Minibinder variants against a Morganellaceae HTH luxR-type domain-containing protein

The starting design was a 65-residue minibinder that laid its second and third helices against a mostly helical surface of its target, an HTH luxR-type domain-containing protein from Morganellaceae. All structures and binding outcomes here were predicted by computer, and none came from an experiment.

Target sequence: MRILVIDECYYTRLGITEYLSSNKTLEFISVAYIEDAIDCLNDSKPTIILVNLTYYCNHSNYCLTLKKLLNISNQVKFYIYINASYPISDKPLLLKDNYYVMSKKIIIPTLNKLIKDSEQIEKMIKITNNLNSSIFTLKEQCIINSWMNETPNHVISKKMGISNSTVYSQKRHIAAKVFVKNRIELFFIYNIFKYLY

Starting design: SLLEKFEKKLKAQMKKNGIDLKYFDDVRVIFMAFIEQQPNKDEKGLKKALKNAIKFAKEFLKAMQ

Predicted starting complex, target first:
Amino acid sequence: MRILVIDECYYTRLGITEYLSSNKTLEFISVAYIEDAIDCLNDSKPTIILVNLTYYCNHSNYCLTLKKLLNISNQVKFYIYINASYPISDKPLLLKDNYYVMSKKIIIPTLNKLIKDSEQIEKMIKITNNLNSSIFTLKEQCIINSWMNETPNHVISKKMGISNSTVYSQKRHIAAKVFVKNRIELFFIYNIFKYLY
Amino acid sequence: SLLEKFEKKLKAQMKKNGIDLKYFDDVRVIFMAFIEQQPNKDEKGLKKALKNAIKFAKEFLKAMQ
Repeated sequence: MRILVIDECYYTRLGITEYLSSNKTLEFISVAYIEDAIDCLNDSKPTIILVNLTYYCNHSNYCLTLKKLLNISNQVKFYIYINASYPISDKPLLLKDNYYVMSKKIIIPTLNKLIKDSEQIEKMIKITNNLNSSIFTLKEQCIINSWMNETPNHVISKKMGISNSTVYSQKRHIAAKVFVKNRIELFFIYNIFKYLY
Repeated sequence: SLLEKFEKKLKAQMKKNGIDLKYFDDVRVIFMAFIEQQPNKDEKGLKKALKNAIKFAKEFLKAMQ
């Protein structure tokens, strides 16, 4: 198992690498920036990329370097975390395909589970190749796109041919799927999800 | 919970040792790493993990100076 860690905060890299160093069978590299990570990937083939994308959650601008990182290989599992208490879950959430999202709060327990399950995970990957998975349906994606662009419920209702009450219930369902409380928290998750198309 | 009690203690120890609280969530990663090294996640284990996390963060702070 080979892990690439990407986080600009030295305290976070220190905590992660201290944990990883306790296992002599693990190979890992830590870097501060995604640009340095891309430079490493030509020489190194990680099985897991653990990456802090908080900076990119705050900006609507599309970063080509981030898109390049996320598309580097379909054989790499991405564990994306943000400097937040949400998603409120004890497990990383599968957003789509090989891309998981989680709160910074659960990094260490998540790594512990991944390392303990590493032999079993490799066997499952060979047997259960889950292509075309996505946490949101196409219908849900349409509602999210309208919601994130501040489209009023009655306009969404007319556009999609559903009742206002259905739009409201769908918004609550979408937020619940990713364990967030409101539009602002969902917007952070959405800014990651938009790179995965 | 026991973890919440020790998270408050972590903040207090960060203040006492001159570690900026804006890094609380980051130093918490160090604390969680040392918790996973303990044989038991009881009060004794969390107390030792807290002590180790603060020591580790202080050594980095000195190296930056």

Binder helix 2 made most of the contacts. Its D26 formed a hydrogen bond to target T12 and a salt bridge with target K104, V29 and I30 covered target G15, and Q37 hydrogen-bonded to target E18. Binder Y23 in the preceding loop, and A57 and F60 in helix 3, joined helix 2 in surrounding target Y11. Each step mutated the parent sequence, meaning the best binder up to that point, and was compared with it.

Step 1. F60L was predicted to boost binding greatly. In helix 3, the phenylalanine had rested against target Y10 and Y11. Leucine kept both and added target L14, while binder M64 came into contact with the two tyrosines. The smaller side chain may have let this end of the helix settle more snugly. F60L was carried forward.

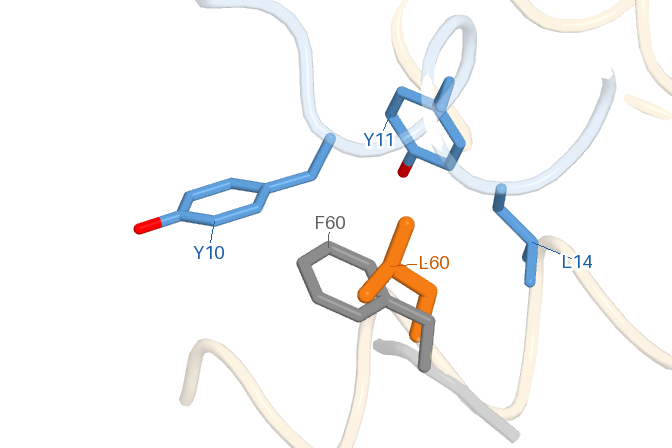
F60L beside target Y10, Y11 and L14, with the old side chain in gray, the new one in orange and target residues in blue. Dashes in these pictures mark polar contacts in a single prediction; the text counts only contacts that most of the models share.

Step 2. Together, Y23D and L61K were predicted to diminish binding sharply. Loop residue Y23 had leaned on target Y11, which L61 in helix 3 only grazed. The variant could not be placed reliably on the target. Two new charges may have suited this aromatic patch poorly, but their effects could not be separated, and neither was kept.

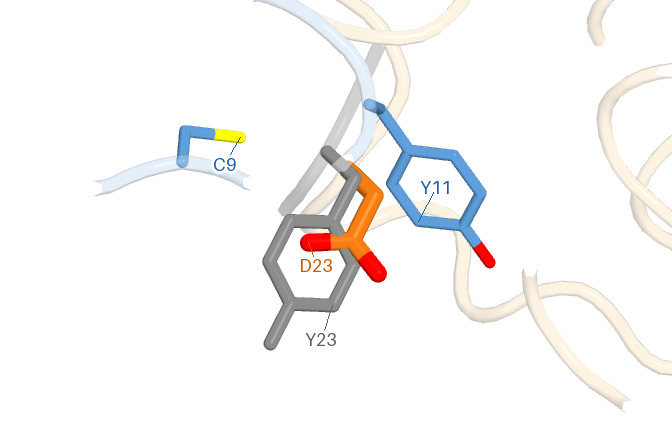
Y23D with target C9 and Y11.

Step 3. V29L was predicted to diminish binding by a wide margin. From helix 2, valine had fitted against target G15, K104 and I108, whereas leucine gave no dependable bound arrangement. Glycine lets a neighbouring helix approach closely, so there was probably little room for a longer side chain. Valine stayed.

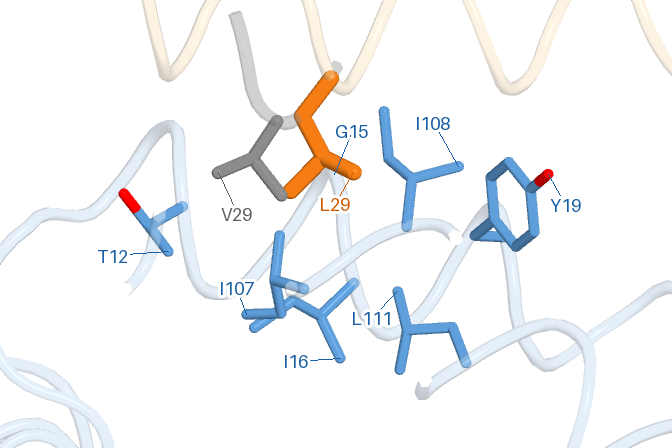
V29L among target T12, G15, I16, Y19, I107, I108 and L111.

Step 4. The pair I19Q and E36F was predicted to diminish binding. In the binder loop, glutamine lost isoleucine's faint contact with target Y11. In helix 2, phenylalanine kept glutamate's contacts with target Y19 and I108 and also reached target P109 and N112. Binder D26 gained contact with target Y11 as A57 lost it. The wider reach of F36 may have been offset by changes around that tyrosine, and the pair was dropped.

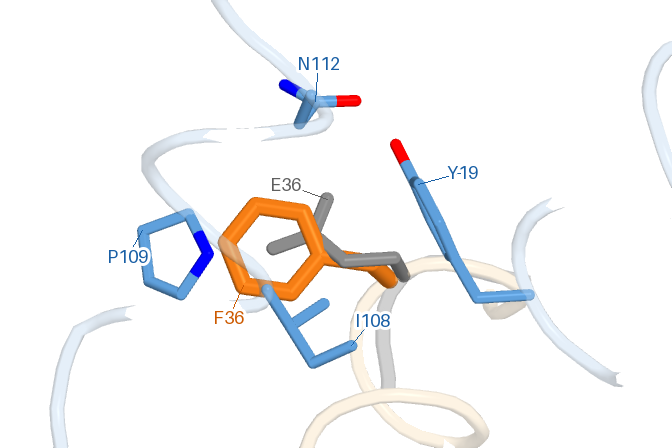
E36F with target Y19, I108, P109 and N112.

Step 5. With F56R, predicted binding diminished steeply. The helix 3 phenylalanine had touched target L14 and E18, and arginine held only L14, despite a charge complementary to the glutamate. Helix 2 contacts shifted too. Binder D25 gained a salt bridge to target K105 while R28 lost its hydrogen bond there, V29 exchanged target K104 and I108 for I16, and A33 reached target E18. This suggested that the binder had been nudged into a poorer fit, and the parent sequence stood.

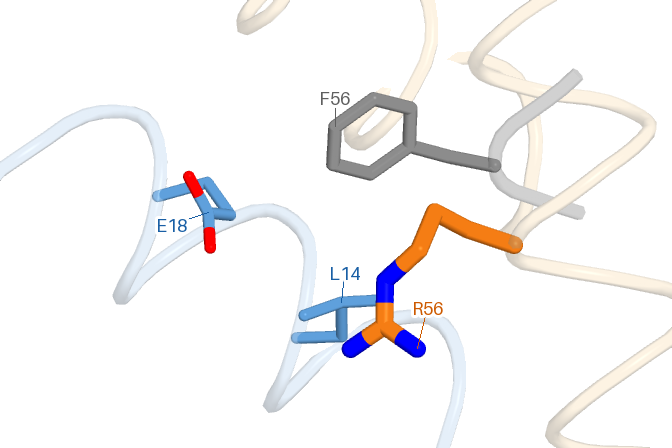
F56R with target L14 and E18.

Step 6. R28Y was predicted to diminish binding severely and was not kept. The helix 2 arginine had lain against target K105 and hydrogen-bonded to its backbone. With tyrosine, the binder's position became uncertain, perhaps because a rigid ring could not reproduce arginine's flexible reach to that backbone.

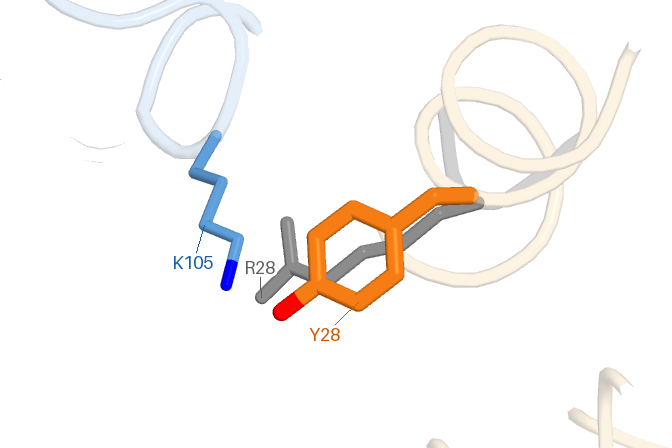
R28Y beside target K105.

Step 7. The charge reversal D25K was predicted to diminish binding greatly. The aspartate, in helix 2, had only brushed target K104 and K105, yet the variant yielded no reliable complex. Repulsion between the new lysine and those two target lysines was a plausible cause. D25 remained.

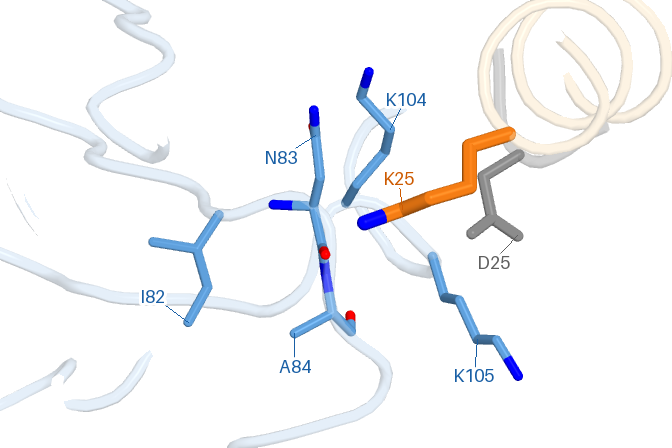
D25K, overlaid on the parent's pose, with target I82, N83, A84, K104 and K105.

Step 8. Combining A33L with L61I was predicted to diminish binding heavily. A33 in helix 2 had sat against target Y19, and L61 had been at the fringe of target Y11. No clear binding mode emerged for the variant, which was set aside. Crowding by leucine at position 33 seemed likely, though L61I could have contributed.

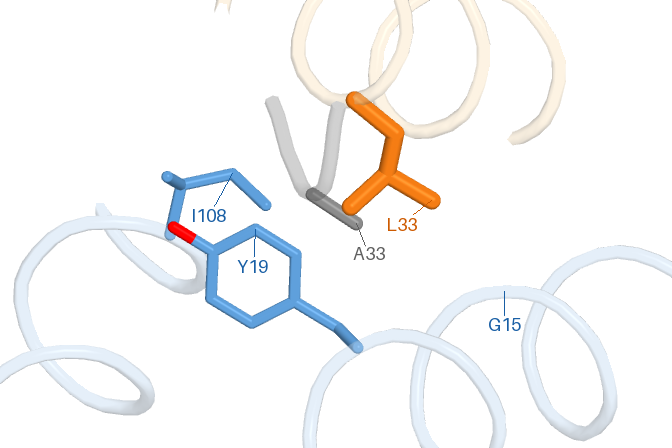
A33L with target G15, Y19 and I108.

Step 9. On its own, A33S was predicted to diminish binding sharply. Alanine's methyl group had met target Y19, and serine left the binder without a well-defined placement. Serine adds only a hydroxyl, so the cost may have come from burying a polar group in a tight space. Alanine was retained.

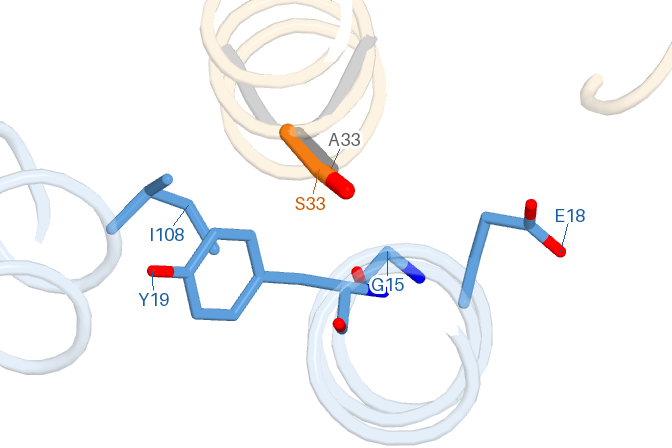
A33S, overlaid on the parent's pose, with target G15, E18, Y19 and I108.

Step 10. Predicted binding was much diminished by V27L. This helix 2 valine had bordered target Y11, and the leucine variant could not be positioned with confidence. Both side chains are nonpolar, which pointed to size or branching as the difficulty. The parent sequence was unchanged.

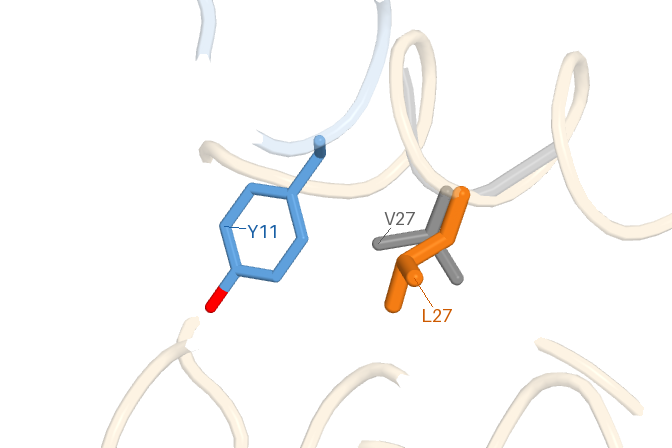
V27L, overlaid on the parent's pose, beside target Y11.

Step 11. R28M and A33G were jointly predicted to diminish binding severely. They removed the group that hydrogen-bonded to the backbone of target K105 and the methyl that met target Y19, and no trustworthy complex resulted. Either loss could have mattered, as could glycine's tendency to loosen a helix. Both mutations were discarded.

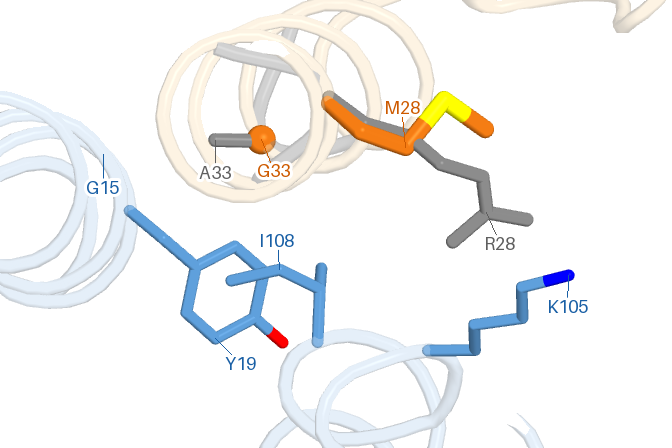
R28M and A33G, overlaid on the parent's pose, with target G15, Y19, K105 and I108.

Step 12. F34L was predicted to diminish binding by a large amount. The helix 2 ring had lain against target E18, and with leucine the bound arrangement was unresolved. That contact alone hardly explained so large an effect, though the ring may also have supported the binder's fold. F34 stayed.

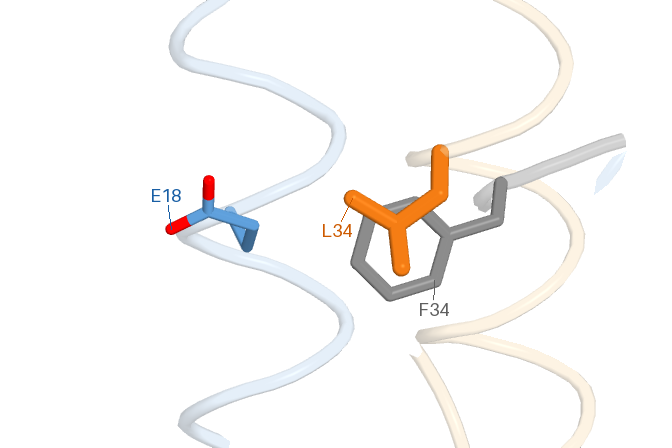
F34L beside target E18.

Step 13. F56M was predicted to boost binding. Methionine touched target L14 and E18 just as phenylalanine had, so the contacts did not explain the gain. A flexible, uncharged chain may have fitted better than either the ring or the arginine of step 5. F56M joined F60L in the parent sequence.

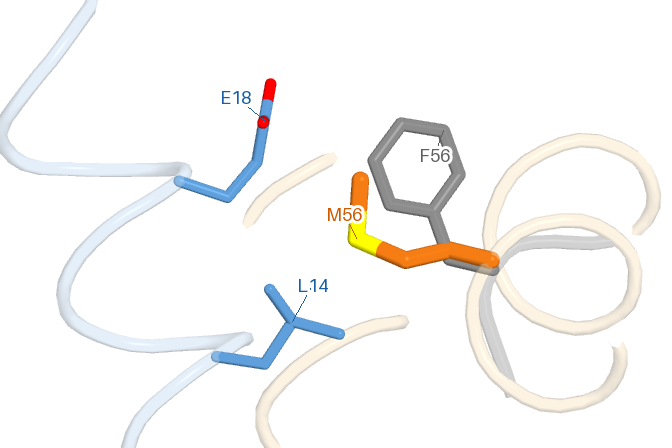
F56M with target L14 and E18.

Step 14. Made together, E36T and L60A were predicted to boost binding. Threonine kept target Y19 but gave up I108, and alanine kept target Y10 and Y11 but gave up L14. Meanwhile binder I30 reached target L14, and A33 gained target G15 and E18. The smaller side chains may have let helix 2 sit closer, although neither mutation could be credited alone. Both were carried forward.

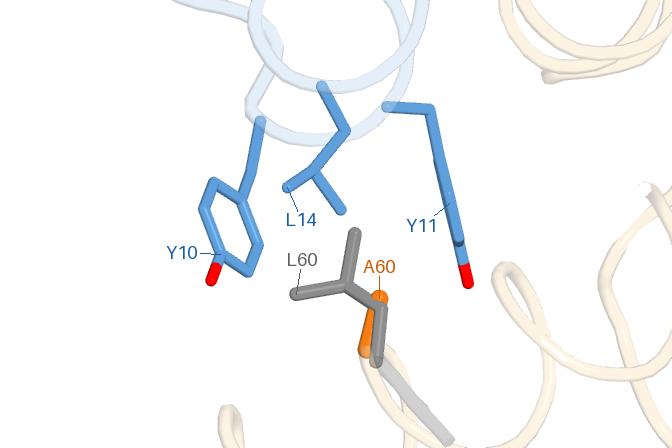
L60A with target Y10, Y11 and L14.

Step 15. I19L with L61F left predicted binding about the same. Binder I19, which by now rested on target Y11, gave way to a leucine that only skimmed it, and position 61 stayed marginal to that tyrosine. These peripheral sites seemed to tolerate the nonpolar exchanges, but the pair was not adopted.

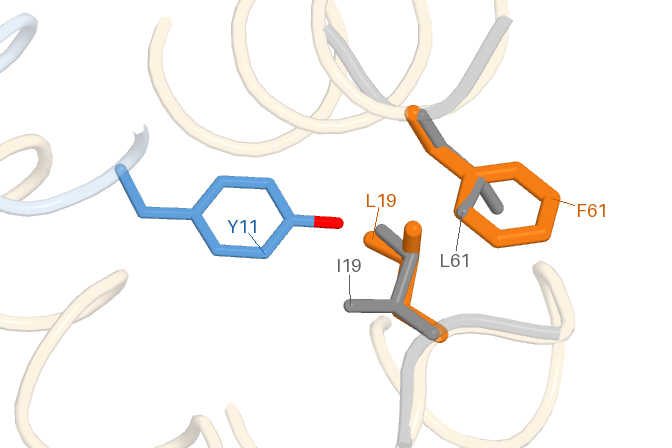
I19L and L61F with target Y11.

Step 16. A57E made little difference to predicted binding. The helix 3 alanine had sat against target Y11, which glutamate scarcely reached. The charged group may have turned toward solvent while other residues continued to cover the ring. The parent sequence kept alanine.

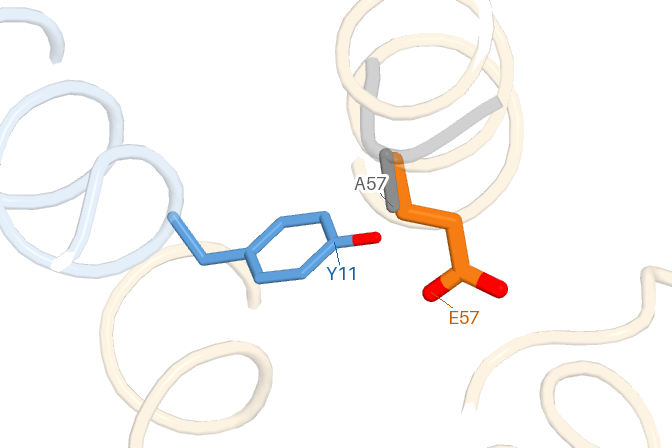
A57E beside target Y11.

Step 17. Predicted binding held roughly level with M32Q. In helix 2, methionine had covered target I108 and P109. Glutamine kept I108, lost P109 and hydrogen-bonded to the backbone of target K105. Binder R28 lost its own bond to that backbone and lay against the lysine, bringing like charges close. The gains and losses may have cancelled, and M32Q was not taken up.

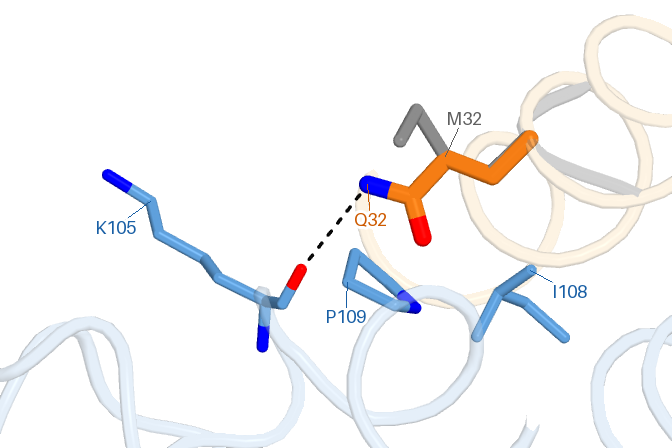
M32Q with target K105, I108 and P109.

Step 18. V29M plus A60L was predicted to diminish binding greatly and was rejected. Valine had contacted target G15, K104 and I108, and alanine target Y10 and Y11, but the variant had no reliable placement. Leucine had been accommodated at position 60 earlier, whereas lengthening residue 29 had been costly in step 3, so V29M was the likelier cause.

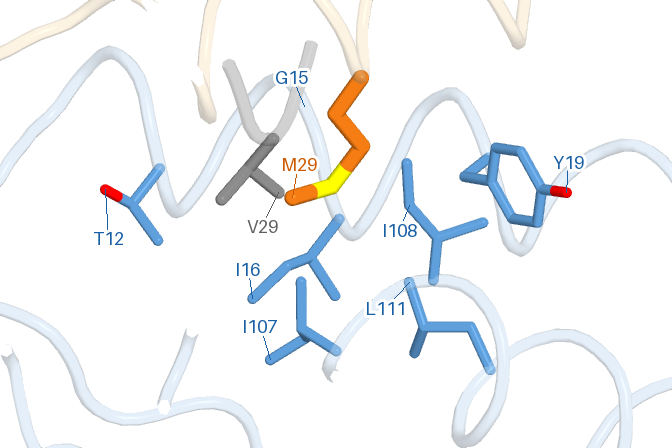
V29M among target T12, G15, I16, Y19, I107, I108 and L111.

The best design overall came from step 14 and differed from the start by E36T, F56M and F60A. Together these mutations were predicted to boost binding greatly, and the interface was modelled with confidence.

Final design: SLLEKFEKKLKAQMKKNGIDLKYFDDVRVIFMAFITQQPNKDEKGLKKALKNAIKMAKEALKAMQ

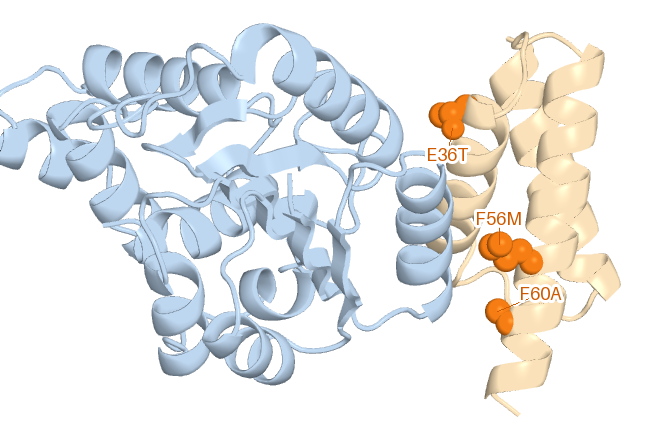
The final complex, with the target in pale blue, the binder in pale orange and the side chains that differ from the start as orange spheres.

For this target, the predictions favored a close-fitting helix 2, with valine at 29 and alanine at 33 over target G15, and V27 and I30 against target Y11. Binder D26, R28 and Q37 supplied the polar links, and phenylalanine was preferred to leucine at 34. In helix 3, they favored flexible, nonpolar methionine at 56 and something smaller than phenylalanine at 60, with alanine there doing best in combination with threonine at 36. Positions 32 and 57 accepted polar replacements. The predictions argued against longer side chains at 27 or 29, departures from alanine at 33, tyrosine at 28, positive charge at 25 or 56, and charges introduced together at 23 and 61 beside target Y11.